Designing a nanobody against a MIP18 family-like protein

The target is a MIP18 family-like domain-containing protein from Eremococcus coleocola: MEEKEYGIVWKDRAVSLREDFVNQLYRVIDPELGIDIVNLGLVYEIGLDDKGLCTMLMTLTTPGCPLVDYLENDIRYVLSEIDEIEALDFQLTFQPMWTMDRISRFGKIALGVAD

The starting binder is a nanobody (VHH): DVQLVESGGGLVQAGGSLRVSCAASGRLDKRYDMGWFRQAPGKEREFVAAIKLGFGLTYYADSVKGRFTISRDSAKNTVYLQMNSLKPEDTAVYYCAAYRPPRPGEIPGPGEIDYWGQGTQVTVSS

Folding the sequences together gives this model.
Amino acid sequence: MEEKEYGIVWKDRAVSLREDFVNQLYRVIDPELGIDIVNLGLVYEIGLDDKGLCTMLMTLTTPGCPLVDYLENDIRYVLSEIDEIEALDFQLTFQPMWTMDRISRFGKIALGVAD
Amino acid sequence: DVQLVESGGGLVQAGGSLRVSCAASGRLDKRYDMGWFRQAPGKEREFVAAIKLGFGLTYYADSVKGRFTISRDSAKNTVYLQMNSLKPEDTAVYYCAAYRPPRPGEIPGPGEIDYWGQGTQVTVSS
């Protein structure tokens, strides 16, 4: 089962838990831009299987960004508070490459980027 | 209501090892970190180590990194601090703490801790 919302492709058990995931992921702030990774459009896909394995596919605004370990640590911290998650498989991809079109309307306002 | 009870403190010679334990009565959910602060005579209480109750992420003060290991037995609701290569500077009362930081991985000040234990004395002789 698969749905798209918040710019994220939701799979399996994650579909019914979208708001729980997003509420936690809003706490993960990109330290360069000062905006959360959901509004920045860094999260491509989240799945949760029957055994509680969460698979998270995400990107960075720039390949080779040295902050990837920082973001992964914060993501593991906040997702550990969701009872249904037993483990996290964190996957980084640049296919497709991130573009500014992925920033949400609220994200663009927060960054001062009109239009 | 949660109560934290420390045990395992004592006297040990420099270079030695000691393990302290903290048992929680009652249930702490996955939003909590559990860990250890210590207070040497004449000093303020300082952070030592913590473990996130979800996934088991661990954090250490620079002064103990590589020498101390925090671990958890979730079945016994107990957190352990294994202290190796002990130095006289490690002499302190060790306090178990439980807290919910507002920011991921943030180490709170002592005034922001939700639950404290009564402390256990660790003395490292030269």
């Amino acid at each position: 089962m698969e749905e798209k919302e918040y710019g994220i492709v939701w799979k399996d058990r994650a579909v019914s838990l979208r708001e729980d995931f997003v509420n936690q992921l809003y706490r993960v702030i990109d330290p360069e831009l000062g905006i959360d990774i959901v509004n920045l459009g860094l999260v491509y896909e989240i799945g949760l299987d029957d055994k509680g394995l969460c698979t998270m596919l995400m990107t960075l605004t720039t390949p080779g960004c040295p902050l990837v370990d920082y973001l992964e640590n914060d993501i593991r911290y906040v997702l550990s508070e969701i009872d249904e998650i037993e483990a996290l498989d964190f996957q980084l991809t640049f296919q497709p490459m991130w573009t500014m079109d992925r920033i949400s309307r609220f994200g663009k306002i927060a960054l001062g980027v009109a239009d | 209501d949660v109560q934290l009870v420390e045990s395992g403190g004592g006297l040990v010679q420099a270079g030695g090892s000691l393990r302290v334990s903290c048992a929680a009565s009652g249930r702490l959910d996955k939003r909590y970190d559990m860990g250890w602060f210590r207070q040497a005579p004449g000093k303020e209480r300082e952070f030592v180590a913590a473990i996130k109750l979800g996934f088991g992420l661990t954090y250490y003060a620079d002064s103990v990194k590589g020498r101390f290991t925090i671990s958890r037995d979730s079945a016994k609701n107990t957190v352990y601090l294994q202290m190796n290569s002990l130095k006289p500077e490690d002499t302190a009362v060790y306090y178990c703490a439980a807290y919910r930081p507002p920011r991921p991985g943030e180490i709170p000040g002592p005034g922001e801790i939700d639950y404290w234990g009564q402390g256990t004395q660790v003395t490292v002789s030269s």

The target site comprises helical residues Arg27, Asn73, Asp74 and Arg76 through Glu81, loop residues Ile29, Ile82, Asp83, Ile85 and Glu86, and strand residues Ala87 and Leu88. Numbering is sequential along each chain, with no antibody scheme applied. All structures and outcomes here are computed predictions, with no measurements behind them. Each candidate is made from and compared with the reference, the best design so far.

Problem: The starting nanobody has no reliably modelled binding position, so its contacts are unknown. Does changing its CDR3 arginine 103 to tyrosine enhance affinity?

Solution: Yes, predicted affinity is greatly enhanced, and this candidate becomes the reference. Tyr103 rests against target Arg27 and Ile29. A neutral ring probably suits their hydrocarbon portions, whereas arginine would bring a positive charge close to another.

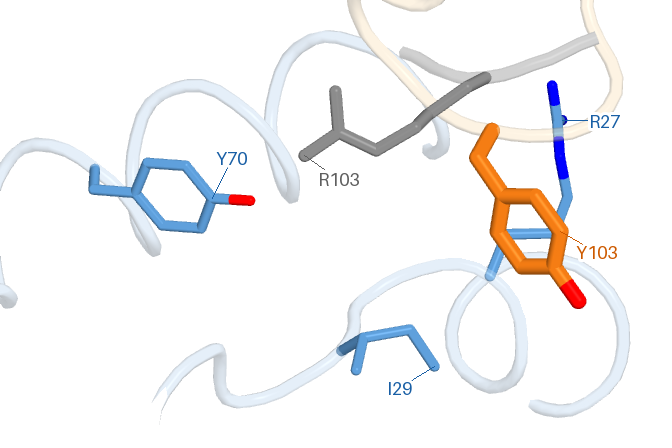
Arginine 103 to tyrosine, with the old side chain gray, the new one orange, and target Arg27, Ile29 and Tyr70 blue. The close-ups each come from a single predicted structure, whose polar contacts are dashed; the description keeps to bonds found in a majority of the models.

Problem: Binder Lys52, in CDR2, lies against target Tyr77 and Glu81, forming a salt bridge with the latter. What happens to affinity on changing lysine 52 to threonine?

Solution: Predicted affinity falls sharply, and no dependable complex emerges. Threonine is short and uncharged, so it probably cannot replace lysine's reach or its pairing with the glutamate.

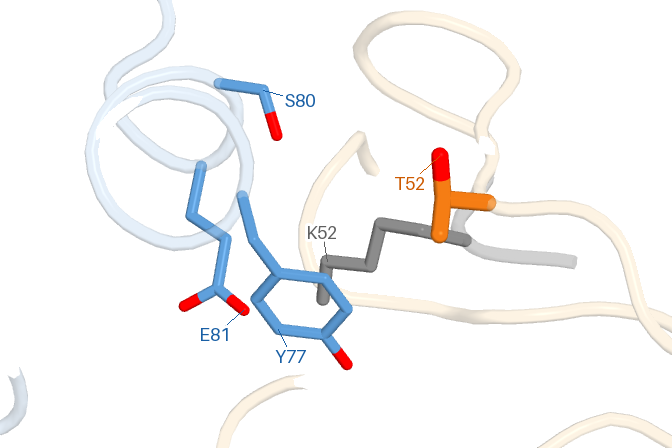
Lysine 52 to threonine, with target Tyr77, Ser80 and Glu81.

Problem: Binder Asp33, in CDR1, touches and hydrogen-bonds to target Tyr77, while binder Tyr103 meets target Arg27 and Ile29. Would you expect aspartate 33 to leucine, together with tyrosine 103 to arginine, to help engagement?

Solution: No, the pair is predicted to hinder it. Leu33 contacts target Tyr77 without the hydrogen bond, and Arg103 only grazes that ring. Binder Phe55 gains contact with target Ile85, but binder Pro101, Pro102 and Pro104 all lose hold of target Arg27. That release of CDR3 may explain the decline, though the two replacements act together here.

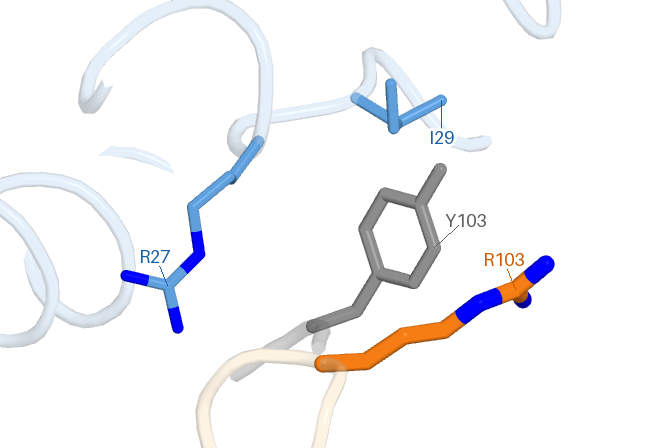
Tyrosine 103 to arginine, with target Arg27 and Ile29.

Problem: In CDR2, Lys52 contacts target Tyr77 and pairs with Glu81, while binder Gly54 just brushes target Ser80. Does combining lysine 52 to valine with glycine 54 to asparagine enhance affinity?

Solution: No, predicted affinity is greatly diminished, and the nanobody cannot be placed with confidence. Valine, like threonine, cannot form the salt bridge, although adding a side chain at position 54 may also contribute.

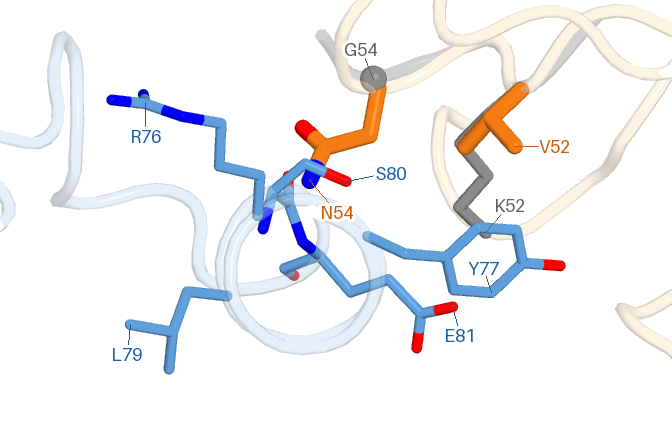
Lysine 52 to valine and glycine 54 to asparagine, laid onto the earlier design's pose, with target Arg76, Tyr77, Leu79, Ser80 and Glu81.

Problem: Binder Gly54 makes only its faint contact with target Ser80. What happens to affinity when glycine 54 to arginine is introduced alone?

Solution: Computed affinity falls steeply, leaving no trustworthy structure to inspect. Both candidates that replace this glycine fare badly, suggesting that CDR2 needs its small size or backbone freedom.

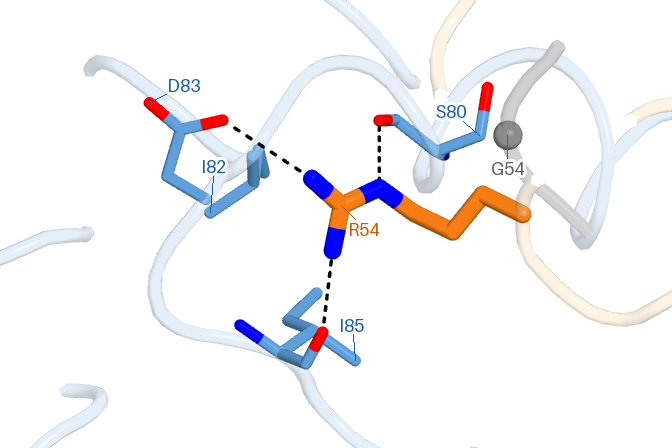
Glycine 54 to arginine, with target Ser80, Ile82, Asp83 and Ile85.

Problem: In CDR2, Phe55 touches target Arg76, Ser80 and Glu86, and binder Leu57 touches target Arg76 and Tyr77. Would you expect phenylalanine 55 to tryptophan, with leucine 57 to isoleucine, to help engagement?

Solution: Yes, they are predicted to help, and both enter the reference. Trp55 keeps target Arg76 and Ser80 and trades Glu86 for Ile85, Ala87 and Leu88. Ile57 retains leucine's partners, and binder Lys30 gains contact with target Glu81. The larger ring's reach onto nonpolar residues is a plausible cause, but neither replacement is tested alone.

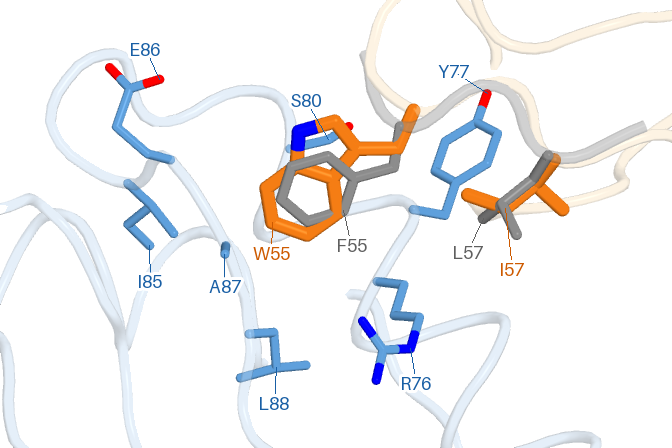
Phenylalanine 55 to tryptophan and leucine 57 to isoleucine, with target Arg76, Tyr77, Ser80 and Ile85 through Leu88.

Problem: Binder Lys30, in CDR1, leans on target Glu81 and forms a salt bridge with target Asp83. Does changing lysine 30 to histidine enhance affinity over the reference?

Solution: No, predicted affinity is diminished. His30 still touches target Glu81 and hydrogen-bonds to its backbone and to Asp83. These bonds from a mostly neutral ring apparently do not compensate for losing a full positive charge beside two acidic residues.

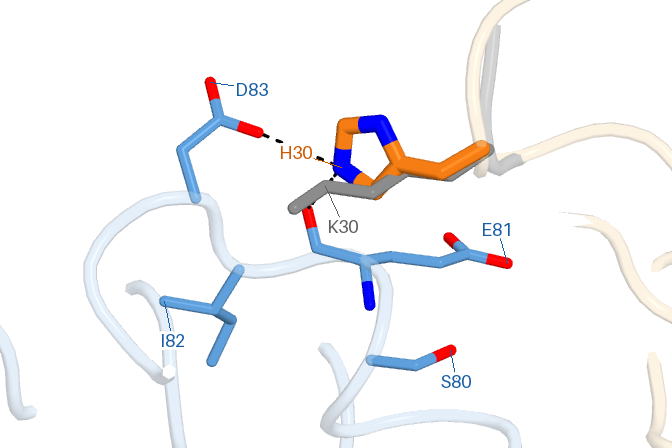
Lysine 30 to histidine, with target Ser80, Glu81, Ile82 and Asp83.

Problem: Target Tyr77 is contacted by Tyr59 of CDR2 and, very lightly, by Gly105 of CDR3. What happens to affinity on changing tyrosine 59 to leucine and glycine 105 to valine?

Solution: Predicted affinity falls sharply, and the binding position becomes uncertain. Losing an aromatic ring could matter, as could straining the loop with a branched valine, but the two effects cannot be separated.

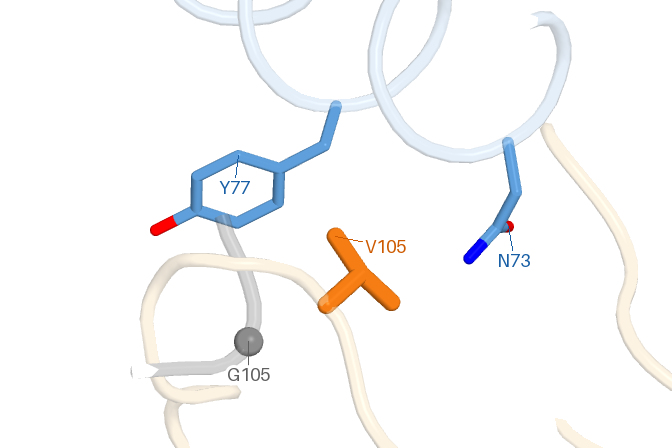
Glycine 105 to valine, with target Asn73 and Tyr77.

Problem: Binder Trp55 covers target Arg76, Ser80, Ile85, Ala87 and Leu88, while the backbone of CDR3 Pro102 hydrogen-bonds to target Arg27. Would you expect tryptophan 55 to tyrosine, with proline 102 to aspartate, to help engagement?

Solution: No, they are predicted to hinder it severely, and no convincing complex is found. The smaller ring may cover less surface and removing proline may loosen CDR3, but this candidate cannot apportion the loss.

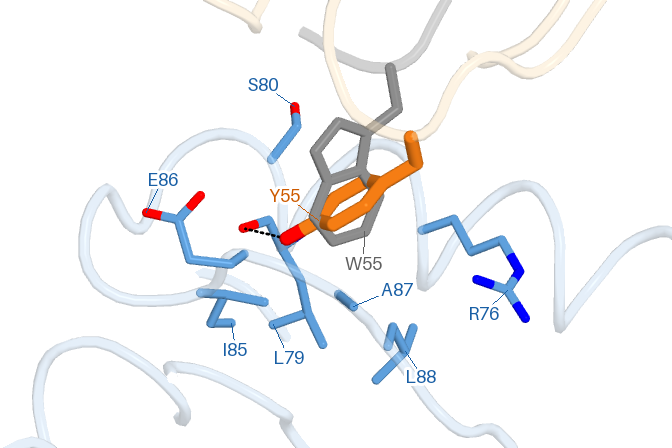
Tryptophan 55 to tyrosine, with target Arg76, Leu79, Ser80 and Ile85 through Leu88.

Problem: Binder Trp55 spans that same patch, from target Arg76 on the helix to Leu88 on the strand. Does tryptophan 55 to tyrosine alone enhance affinity?

Solution: No, predicted affinity is greatly diminished, so this replacement suffices to unsettle the modelled complex. Size is probably only part of the reason, since phenylalanine is accommodated in an earlier reference. Tyrosine's hydroxyl may be poorly suited to this partly nonpolar patch.

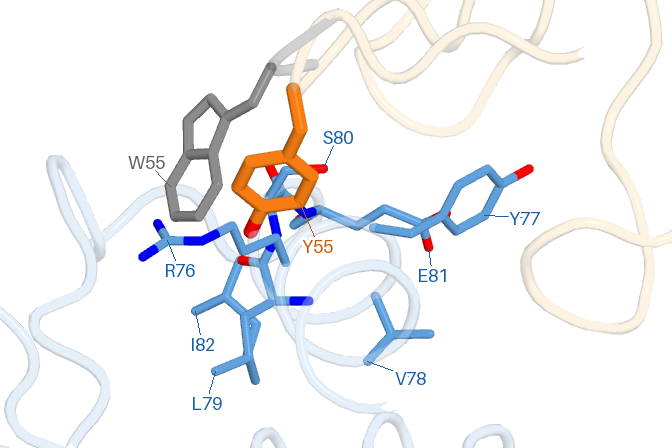
Tryptophan 55 to tyrosine, laid onto the earlier design's pose, with target Arg76 through Ile82.

Problem: Binder Pro101, in CDR3, hydrogen-bonds through its backbone to target Arg27. What happens to affinity on changing proline 101 to lysine?

Solution: Predicted affinity falls. Lys101 keeps the backbone bond and adds contact with target Tyr77, but binder Arg31 loses a salt bridge to target Glu81. That loss, or a more flexible loop, may outweigh the added contact.

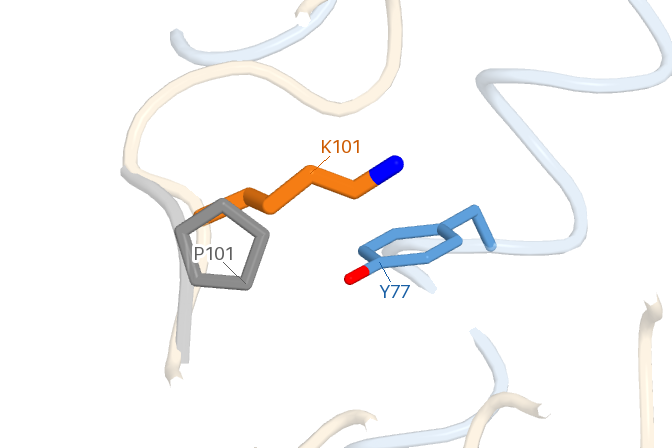
Proline 101 to lysine, with target Tyr77.

Problem: Binder Ile57 sits against target Arg76 and Tyr77. Would you expect isoleucine 57 to glycine to help the binder engage?

Solution: No, it is predicted to hinder engagement greatly, with no reliable placement remaining. Glycine removes the hydrophobic bulk that either leucine or isoleucine offers this helix, probably leaving a gap and loosening CDR2.

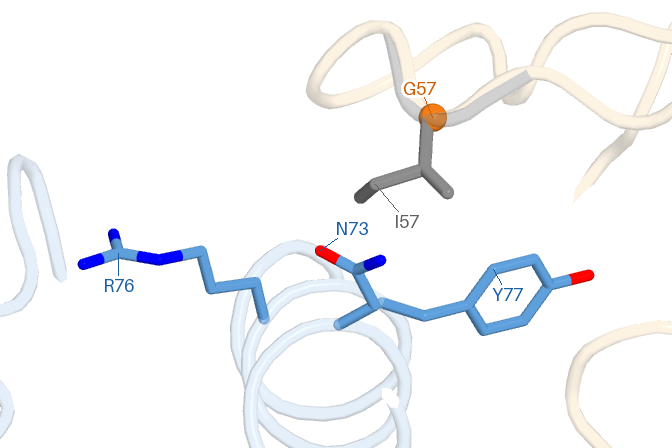
Isoleucine 57 to glycine, laid onto the earlier design's pose, with target Asn73, Arg76 and Tyr77.

Problem: Binder Gly105 only skims target Tyr77. Does changing glycine 105 to phenylalanine enhance affinity over the reference?

Solution: Yes, predicted affinity is enhanced, and this candidate becomes the reference. Phe105 lies against target Asn73 and Tyr77. Binder Trp55 adds contacts with target Leu79 and Glu86, while binder Tyr59 leaves target Tyr77. A flat ring probably covers this surface well. The earlier valine candidate may have suffered from valine's shape or from its accompanying replacement.

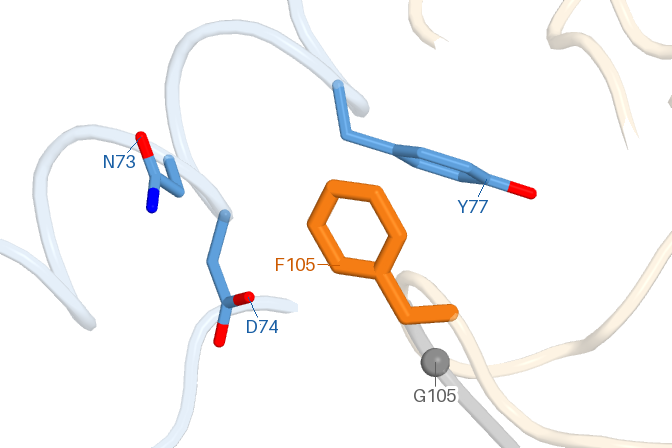
Glycine 105 to phenylalanine, with target Asn73, Asp74 and Tyr77.

Problem: Binder Arg31, in CDR1, rests against target Glu81. What happens to affinity on changing arginine 31 to lysine?

Solution: Predicted affinity holds about steady, and the reference keeps arginine. Lys31 touches the same glutamate, suggesting that either long, positive side chain serves here.

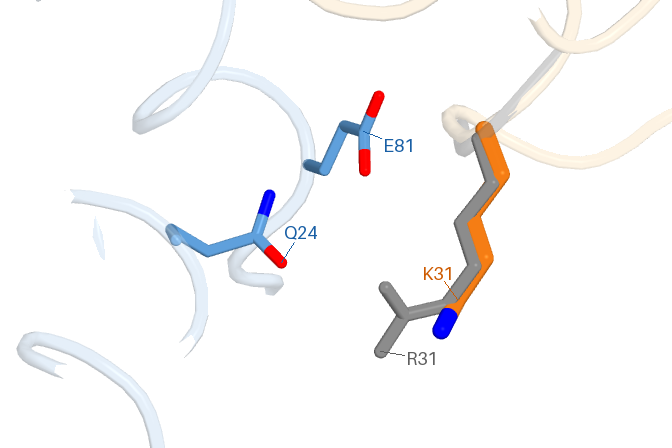
Arginine 31 to lysine, with target Gln24 and Glu81.

Problem: Binder Tyr103 lies across target Arg27 and Ile29. Would you expect tyrosine 103 to proline to help engagement?

Solution: No, it is predicted to hinder engagement severely, and the complex is no longer well defined. Proline removes the aromatic surface and creates a run of four prolines, which may reshape CDR3.

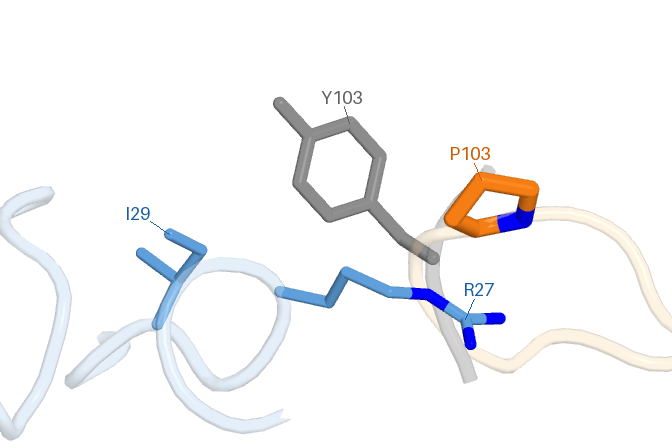
Tyrosine 103 to proline, with target Arg27 and Ile29.

The best design overall combines phenylalanine 55 to tryptophan, leucine 57 to isoleucine, arginine 103 to tyrosine and glycine 105 to phenylalanine. It is predicted to bind far better than the start, with a confidently modelled interface.

Its sequence is: DVQLVESGGGLVQAGGSLRVSCAASGRLDKRYDMGWFRQAPGKEREFVAAIKLGWGITYYADSVKGRFTISRDSAKNTVYLQMNSLKPEDTAVYYCAAYRPPYPFEIPGPGEIDYWGQGTQVTVSS

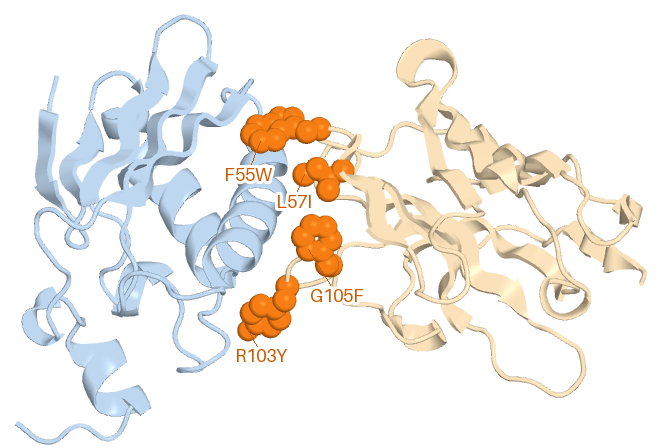
The whole final complex, with the target pale blue, the binder pale orange, and side chains that differ from the start as orange spheres.

Against this target, the predictions favor aromatic side chains at three binder positions. Trp55 spans the patch from target Arg76 and Ser80 to Leu88, Tyr103 covers target Arg27 and Ile29, and Phe105 covers target Asn73 and Tyr77. Target Tyr77 is a hub, also receiving hydrophobic contact from binder Ile57 and Pro104 and a hydrogen bond from binder Asp33, although the need for that bond is unproven.

They also favor positive charge facing target Glu81 and Asp83, with lysine at binder positions 30 and 52 and either arginine or lysine at 31. They support keeping binder Gly54 and the CDR3 prolines 101 and 102, whose backbones hold target Arg27. In the binder, they disfavor neutral replacements at 30 or 52, bulk at 54, tyrosine at 55, glycine at 57, lysine at 101, and arginine or proline at 103.